Scientist: This site mixes acidic, basic and aromatic side chains across strands and loops, and a binder has to repay the cost of stripping water from whichever ones it covers. The target is a HAMP domain-containing histidine kinase from a Chitinophagaceae bacterium, possibly just one domain of it.

Its sequence is: MKNMIAEQQTTSRLFQLVEQLVRSSQPSLTKSHSCVVNDIPEDLLVHTDQEMLSTVISGMLGIAITNAKDSCIRISATMNSNMVNLDLRDYNRFNSYSSASGLRHMQTLVSRIGGTLALVSRRQGEKTIALSFPCRQDAA

The starting nanobody is: QVQLQESGGGLVQAGGSLRLSCAASGSDISRGVVGWYRQAPGKQREFVAISHRDQEFPAGSVKGRFTISRDNAKNTVYLQMNSLEPEDTAVYYCNVFLNGVEYWGQGTQVTVSA

Structure prediction before any mutation:
Amino acid sequence: MKNMIAEQQTTSRLFQLVEQLVRSSQPSLTKSHSCVVNDIPEDLLVHTDQEMLSTVISGMLGIAITNAKDSCIRISATMNSNMVNLDLRDYNRFNSYSSASGLRHMQTLVSRIGGTLALVSRRQGEKTIALSFPCRQDAA
Amino acid sequence: QVQLQESGGGLVQAGGSLRLSCAASGSDISRGVVGWYRQAPGKQREFVAISHRDQEFPAGSVKGRFTISRDNAKNTVYLQMNSLEPEDTAVYYCNVFLNGVEYWGQGTQVTVSA
Repeated sequence: MKNMIAEQQTTSRLFQLVEQLVRSSQPSLTKSHSCVVNDIPEDLLVHTDQEMLSTVISGMLGIAITNAKDSCIRISATMNSNMVNLDLRDYNRFNSYSSASGLRHMQTLVSRIGGTLALVSRRQGEKTIALSFPCRQDAA
Repeated sequence: QVQLQESGGGLVQAGGSLRLSCAASGSDISRGVVGWYRQAPGKQREFVAISHRDQEFPAGSVKGRFTISRDNAKNTVYLQMNSLEPEDTAVYYCNVFLNGVEYWGQGTQVTVSA
């Protein structure tokens, strides 16, 4: 039984989905004097549960913005072999939400889309919130 | 592949100005996220200014003093640095993010003497 009740999977442009979420985050960005640069390819299509993906990305933005002060958060994405890799990058230090429930909630949602979520510190002070999830590749 | 070559660094007295240049080769960077970062000895690399789709995003610590610009016809990014302070002393790196790949220049030293 492949699907008893299909999750609301749709094909959408990842750029537009993220742009809407960034717009919704504008009050928080203004308060922290920060910006988000959406560098996702405009033609990158994803077929997935859009509501769950939006919730995950909103949570990632919340973590990054909570740590932001006078900073710029860069969002990028690539697709390899039906895996989407979406990164939020900032050279400022991230403070995860102190609430463990918020972090566990995001991990739960990510696992429901078959993905992984990591906080990565890279050389030169870069901090990355990295999301990977499987996605059917649709020809445009 | 993108290659980045910074120039324009050097020694300057406090209150002075410098203009950094970053010439890109290998690919057109006009659609990329371009920026300047800096790293002082013993410190983490930090954001200075980013340009994306002809909008500029300077860091708060340099807002009003530093201006990022680009000339897409020359495939070049600039950082105009005015009212320099000793705390601006660092190696300045050009950065381009294009098509999911991040490119860094070799850096140029800026030293601001009191």

Colleague: All the structures and binding effects here come from prediction, with no laboratory measurement behind them. Numbering runs sequentially along each chain, without an antibody scheme. The starting nanobody has no reliable modelled pose on the target.

Scientist: Weaker or stronger: the binder with H52->W, in CDR2?

Colleague: Weaker, the prediction says. Tryptophan is bulkier and greasier than histidine, but neither version docks convincingly, so no contact explains the drop. The starting design remains the current lead.

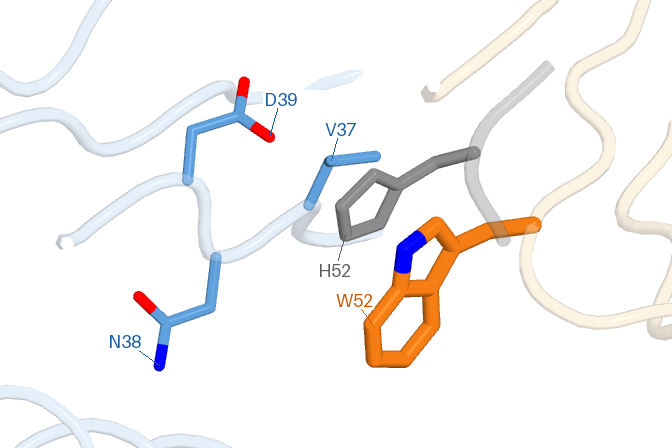
Binder mutation H52->W near target V37, N38 and D39, with the old side chain gray, the new one orange and target residues blue. Dashes in these pictures mark polar contacts in a single prediction; a bond that most other predictions lack is treated as absent in the text.

Scientist: Is the E102->D mutant, in CDR3, a stronger binder?

Colleague: Yes, predicted to be far stronger. A credible pose appears, with binder D102 forming a salt bridge to target R74, although it also lies near the like-charged target E126. The charge is unchanged, so the benefit probably comes from holding the carboxylate on a shorter, less flexible arm. This becomes the current lead.

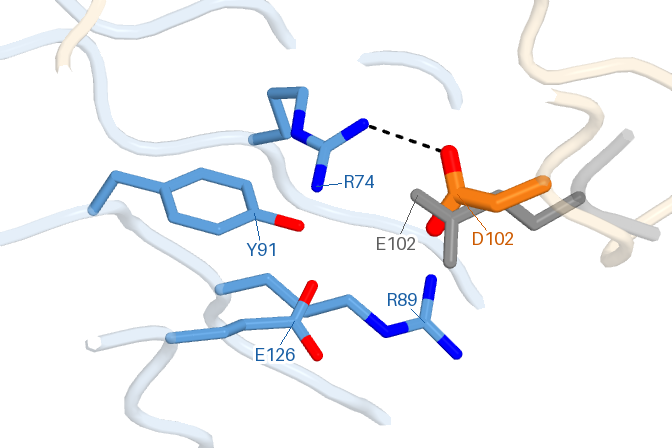
Binder E102->D with target R74, R89, Y91 and E126.

Scientist: With D102->G, is binding to the target tightened or loosened?

Colleague: Greatly loosened, by the look of the model, and the pose becomes uncertain. Glycine removes any repulsion from target E126, but it also gives up the salt bridge to target R74, which seems to matter more. D102 stays.

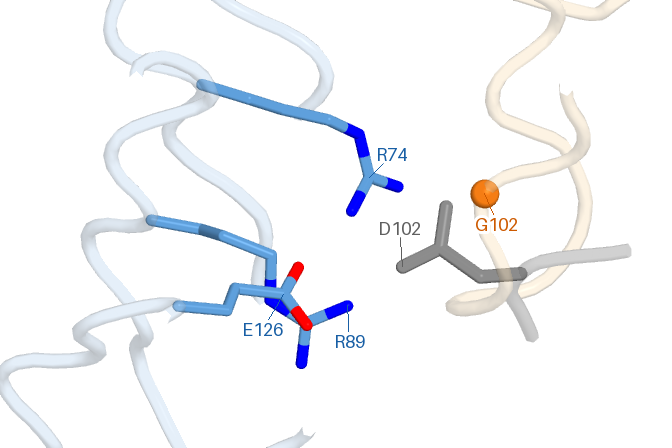
Binder D102->G with target R74, R89 and E126.

Scientist: For binding, is N95->D in CDR3 an upgrade or a downgrade?

Colleague: A large predicted downgrade. Binder N95 hydrogen-bonds to target R74, and an acid might seem an even better partner for arginine, yet the mutant has no dependable pose. The contacts don't say why. The current lead keeps N95.

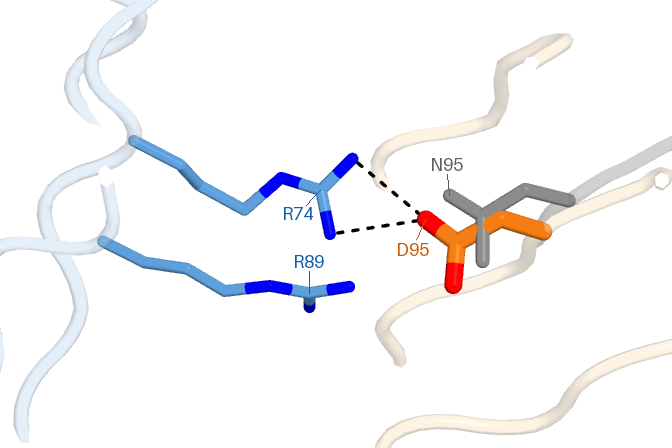
Binder N95->D with target R74 and R89.

Scientist: What does F97->D, also in CDR3, do to binding?

Colleague: It strengthens predicted binding greatly. Binder F97 rests against target D39, S76 and R89, a polar setting for an oily ring. D97 instead forms a salt bridge with target R74, and both hydrogen-bonds to and lies against target Y91, which looks a better chemical match.

Other contacts rearrange too. Binder D102 gives up its bridge to R74 and leaves the vicinity of target E126. In the binder's framework, Y37 gains a hydrogen bond to R74, Q44 meets target R93, and R45 trades contact with target Q124 for a salt bridge to E126. The current lead now carries D97 and D102.

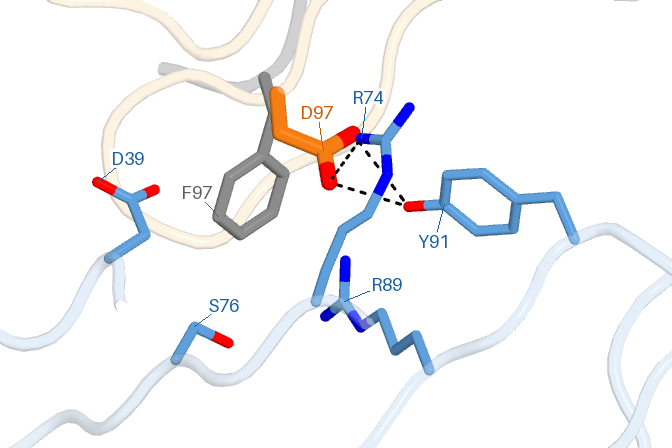
Binder F97->D with target D39, R74, S76, R89 and Y91.

Scientist: Weaker or stronger: the binder with N95->K?

Colleague: Stronger in the model, though the local contacts don't explain it. Binder N95 hydrogen-bonds to target R74 and touches target Y91, whereas K95 just brings a positive charge close to target R89.

The pose shifts, however. Binder V33 moves from target D39 to Y91, binder Q44 meets target F94, and binder F47 meets target D70, while binder Y37 loses its hold on R74 and Y91. The gain may come from this overall reseating. K95 joins the current lead.

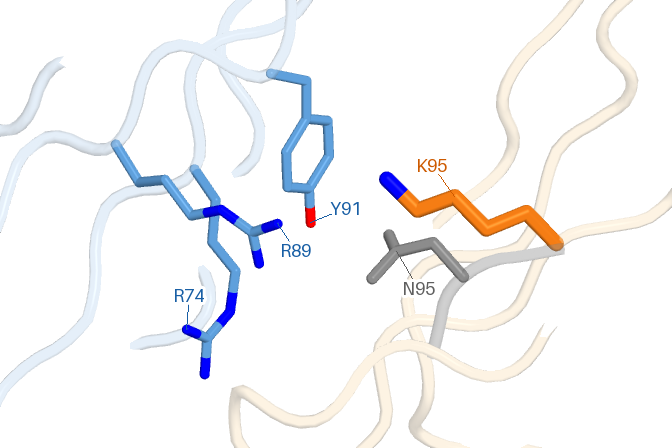
Binder N95->K with target R74, R89 and Y91.

Scientist: Is the N99->V mutant, in CDR3, a stronger binder?

Colleague: No, it's expected to be much weaker, with no trustworthy pose. Binder N99 only grazes target R74, so lost contact hardly accounts for that. Asparagine tolerates turn geometries that beta-branched valine resists, so the loop's shape may suffer. N99 stays.

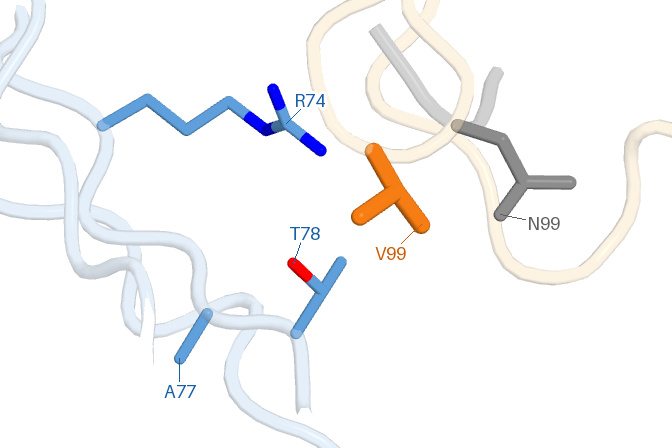
Binder N99->V with target R74, A77 and T78.

Scientist: With R53->E in CDR2, is binding tightened or loosened?

Colleague: Sharply loosened, going by the prediction, and the binder no longer finds a clear placement. Binder R53 forms a salt bridge with target E42. Reversing the charge removes that attraction and would set two acids side by side. R53 is kept.

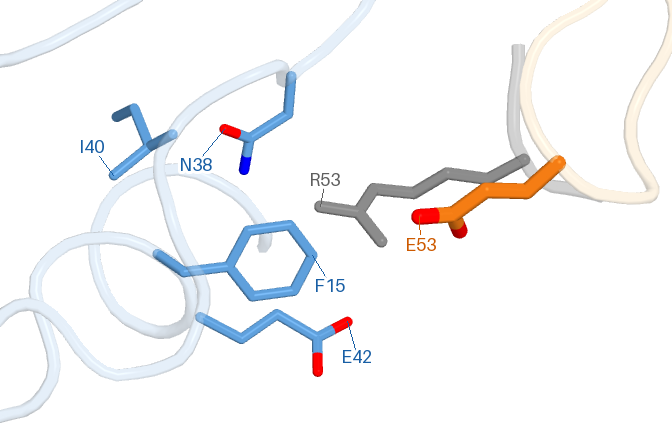
Binder R53->E laid onto the earlier design's pose, with target F15, N38, I40 and E42.

Scientist: Is K95->Y an upgrade or a downgrade for binding?

Colleague: A steep downgrade, as computed. Tyrosine would relieve the like-charge pairing of binder K95 with target R89, yet the docking turns unreliable. Perhaps a rigid ring fits poorly where a flexible chain can adapt. With aspartate also faring badly earlier, the nearby arginines are a poor guide to this position. K95 stays.

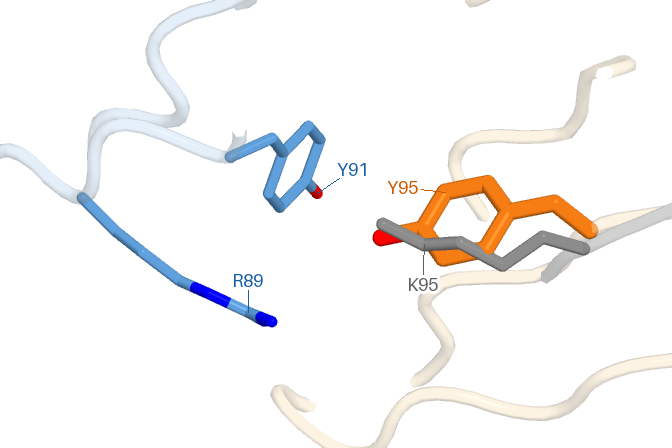
Binder K95->Y laid onto the earlier design's pose, with target R89 and Y91.

Scientist: What does D97->S do to binding?

Colleague: It weakens modelled binding severely, leaving no settled pose. In the current lead, binder D97 forms salt bridges with both R74 and R89 of the target and hydrogen-bonds to its Y91. Serine is small and polar but cannot form salt bridges, so polarity alone appears insufficient. D97 is retained.

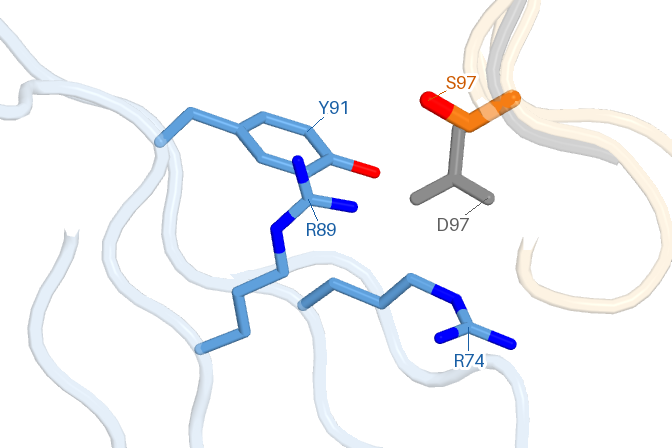
Binder D97->S laid onto the earlier design's pose, with target R74, R89 and Y91.

Scientist: Weaker or stronger: the binder with R53->S?

Colleague: Far weaker by prediction, again without a convincing pose. Serine drops the salt bridge to target E42 without adding an opposing acid. That suggests repulsion isn't the whole story for the glutamate mutant, and that the arginine's reach and charge matter in themselves. R53 stays.

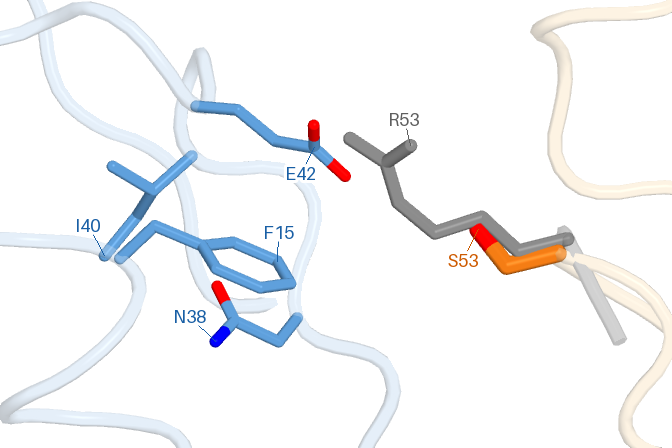
Binder R53->S laid onto the earlier design's pose, with target F15, N38, I40 and E42.

Scientist: Is the D97->Y mutant a stronger binder?

Colleague: No, the model makes it much weaker and cannot place it with confidence. Tyrosine could in principle stack on an arginine or hydrogen-bond to target Y91, but that apparently cannot replace a compact charge engaging target R74 and R89. The current lead is unchanged.

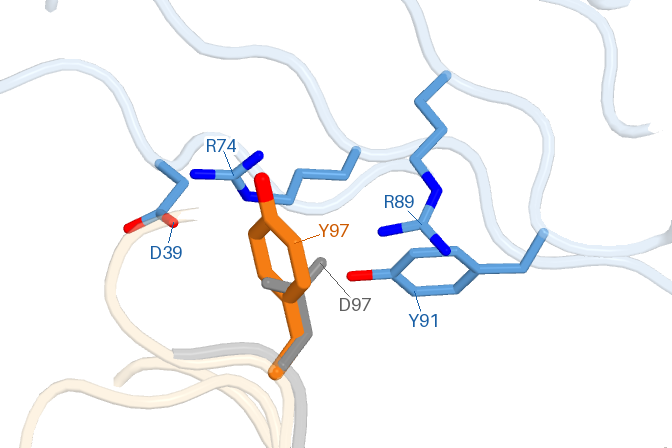
Binder D97->Y laid onto the earlier design's pose, with target D39, R74, R89 and Y91.

Scientist: With D97->F, restoring the original residue, is binding tightened or loosened?

Colleague: Heavily loosened, to judge by the prediction. Phenylalanine offers neither the salt bridges to the target arginines nor the hydrogen bond to target Y91, and no firm pose survives. The advantage of aspartate therefore holds with binder K95 present too, and D97 stays.

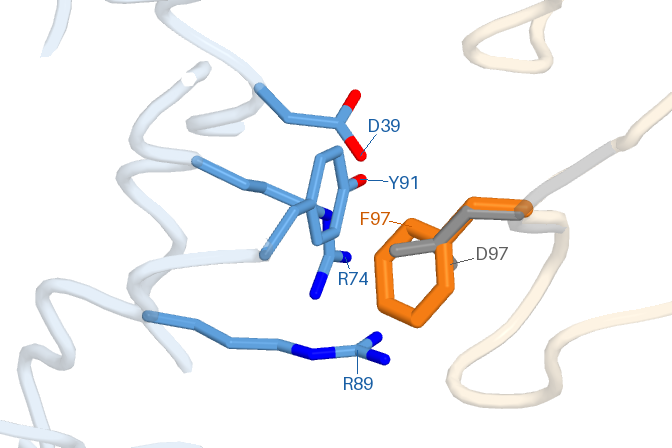
Binder D97->F laid onto the earlier design's pose, with target D39, R74, R89 and Y91.

Scientist: For binding, is F57->G in CDR2 an upgrade or a downgrade?

Colleague: A major downgrade in the model, with the pose left in doubt. Binder F57 lies across target H33, S34 and C35, where a loop runs into a strand. Glycine removes that whole packing surface and makes the backbone floppier, and either could contribute. F57 is kept.

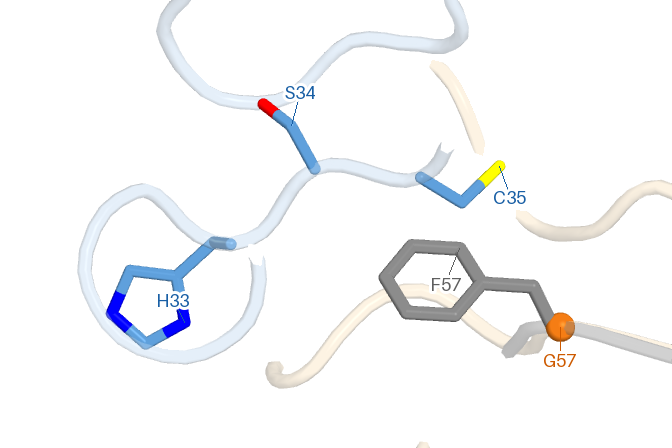
Binder F57->G laid onto the earlier design's pose, with target H33, S34 and C35.

Scientist: What does D102->W do to binding?

Colleague: It's predicted to weaken binding greatly, although this mutant still docks. In the current lead, binder D102 forms a salt bridge with target R89 and sits near target E126. W102 presses against both and makes a backbone hydrogen bond with target Q124, but the bridge is gone.

Elsewhere, binder R53 and G100 gain backbone-mediated hydrogen bonds with target I40 and R89, respectively. Binder Q55 loses its bond to the backbone of target V36, and binder F57 leaves target H33 and S34 while meeting V37. The new contacts seemingly don't repay those losses, so D102 stays.

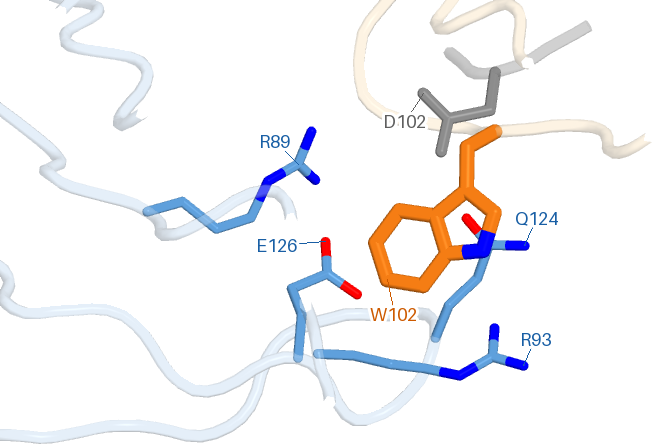
Binder D102->W with target R89, R93, Q124 and E126.

Scientist: Weaker or stronger: the binder with I50->F, in CDR2?

Colleague: Much weaker, as modelled, and no reliable pose emerges. Binder I50 nestles against target C72. Phenylalanine is also hydrophobic, so the likely trouble is a larger, flatter side chain crowding that spot. I50 remains.

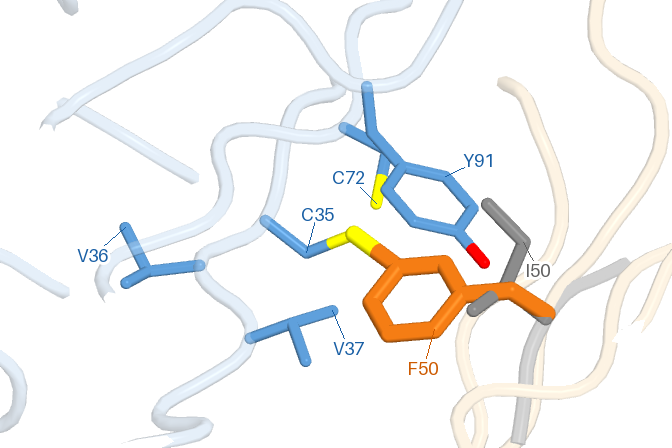
Binder I50->F with target C35, V36, V37, C72 and Y91.

Scientist: Is the N99->I mutant a stronger binder?

Colleague: No, it's computed to be far weaker, with an uncertain placement. The faint contact of binder N99 with target R74 again explains little. Isoleucine is hydrophobic and beta-branched like valine, which fits the idea that the loop prefers a polar, turn-friendly residue. N99 stays.

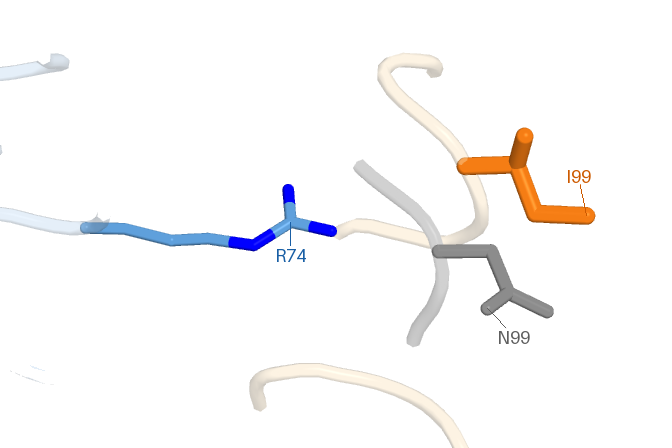
Binder N99->I with target R74.

Scientist: With D97->E, is binding tightened or loosened?

Colleague: Loosened a great deal in the prediction, despite the conserved charge. Binder E97 keeps the salt bridge to target R89 and still touches target Y91, but loses the bridge to target R74 and the hydrogen bond to Y91.

The pose shifts as well. Binder F47, I50 and F57 gain contacts with target C72, Y91 and V37, respectively, while F57 slips off target H33 and S34 and binder Q55 releases the backbone of target V36. One extra methylene apparently keeps the carboxylate from serving all three partners. D97 stays.

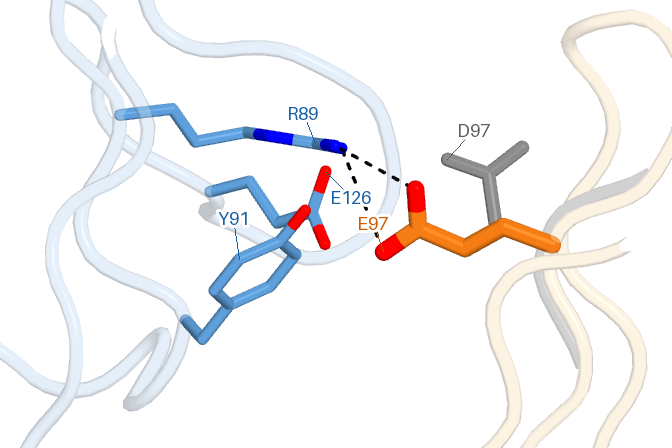
Binder D97->E with target R89, Y91 and E126, the old binder laid onto the new pose.

Scientist: Which design comes out best overall?

Colleague: The one carrying E102->D, F97->D and N95->K, all in CDR3. It has a confidently modelled interface and is predicted to bind far better than the start.

Its sequence is: QVQLQESGGGLVQAGGSLRLSCAASGSDISRGVVGWYRQAPGKQREFVAISHRDQEFPAGSVKGRFTISRDNAKNTVYLQMNSLEPEDTAVYYCKVDLNGVDYWGQGTQVTVSA

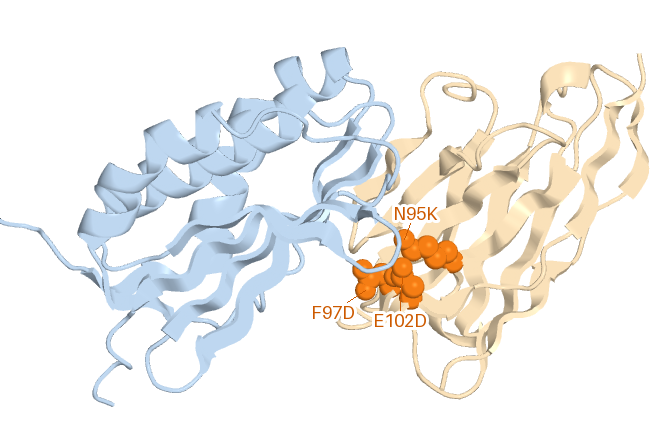
The final complex, with the target pale blue, the binder pale orange and side chains that differ from the start as orange spheres.

Scientist: So what does this target want from a binder?

Colleague: The predictions favor short acids facing the target's arginines: binder D97 engaging R74, R89 and Y91, and binder D102 pairing with R89. They also favor a long positive side chain at binder position 53 for target E42, an aromatic at 57 over target H33 to C35, and a moderately sized aliphatic at 50 against target C72. Binder H52 and Q55 add modelled hydrogen bonds to target D39 and the V36 backbone. Lysine at 95 and asparagine at 99 are preferred among the residues tried, for reasons the contacts leave open.

They argue against lengthening or neutralizing either aspartate, removing the charge at 53 or the ring at 57, putting aromatic bulk at 50 or 95, and placing beta-branched hydrophobes at 99. Nor do they reward every acid near an arginine, as position 95 shows: the charge seems to help only where its position and reach fit the partner.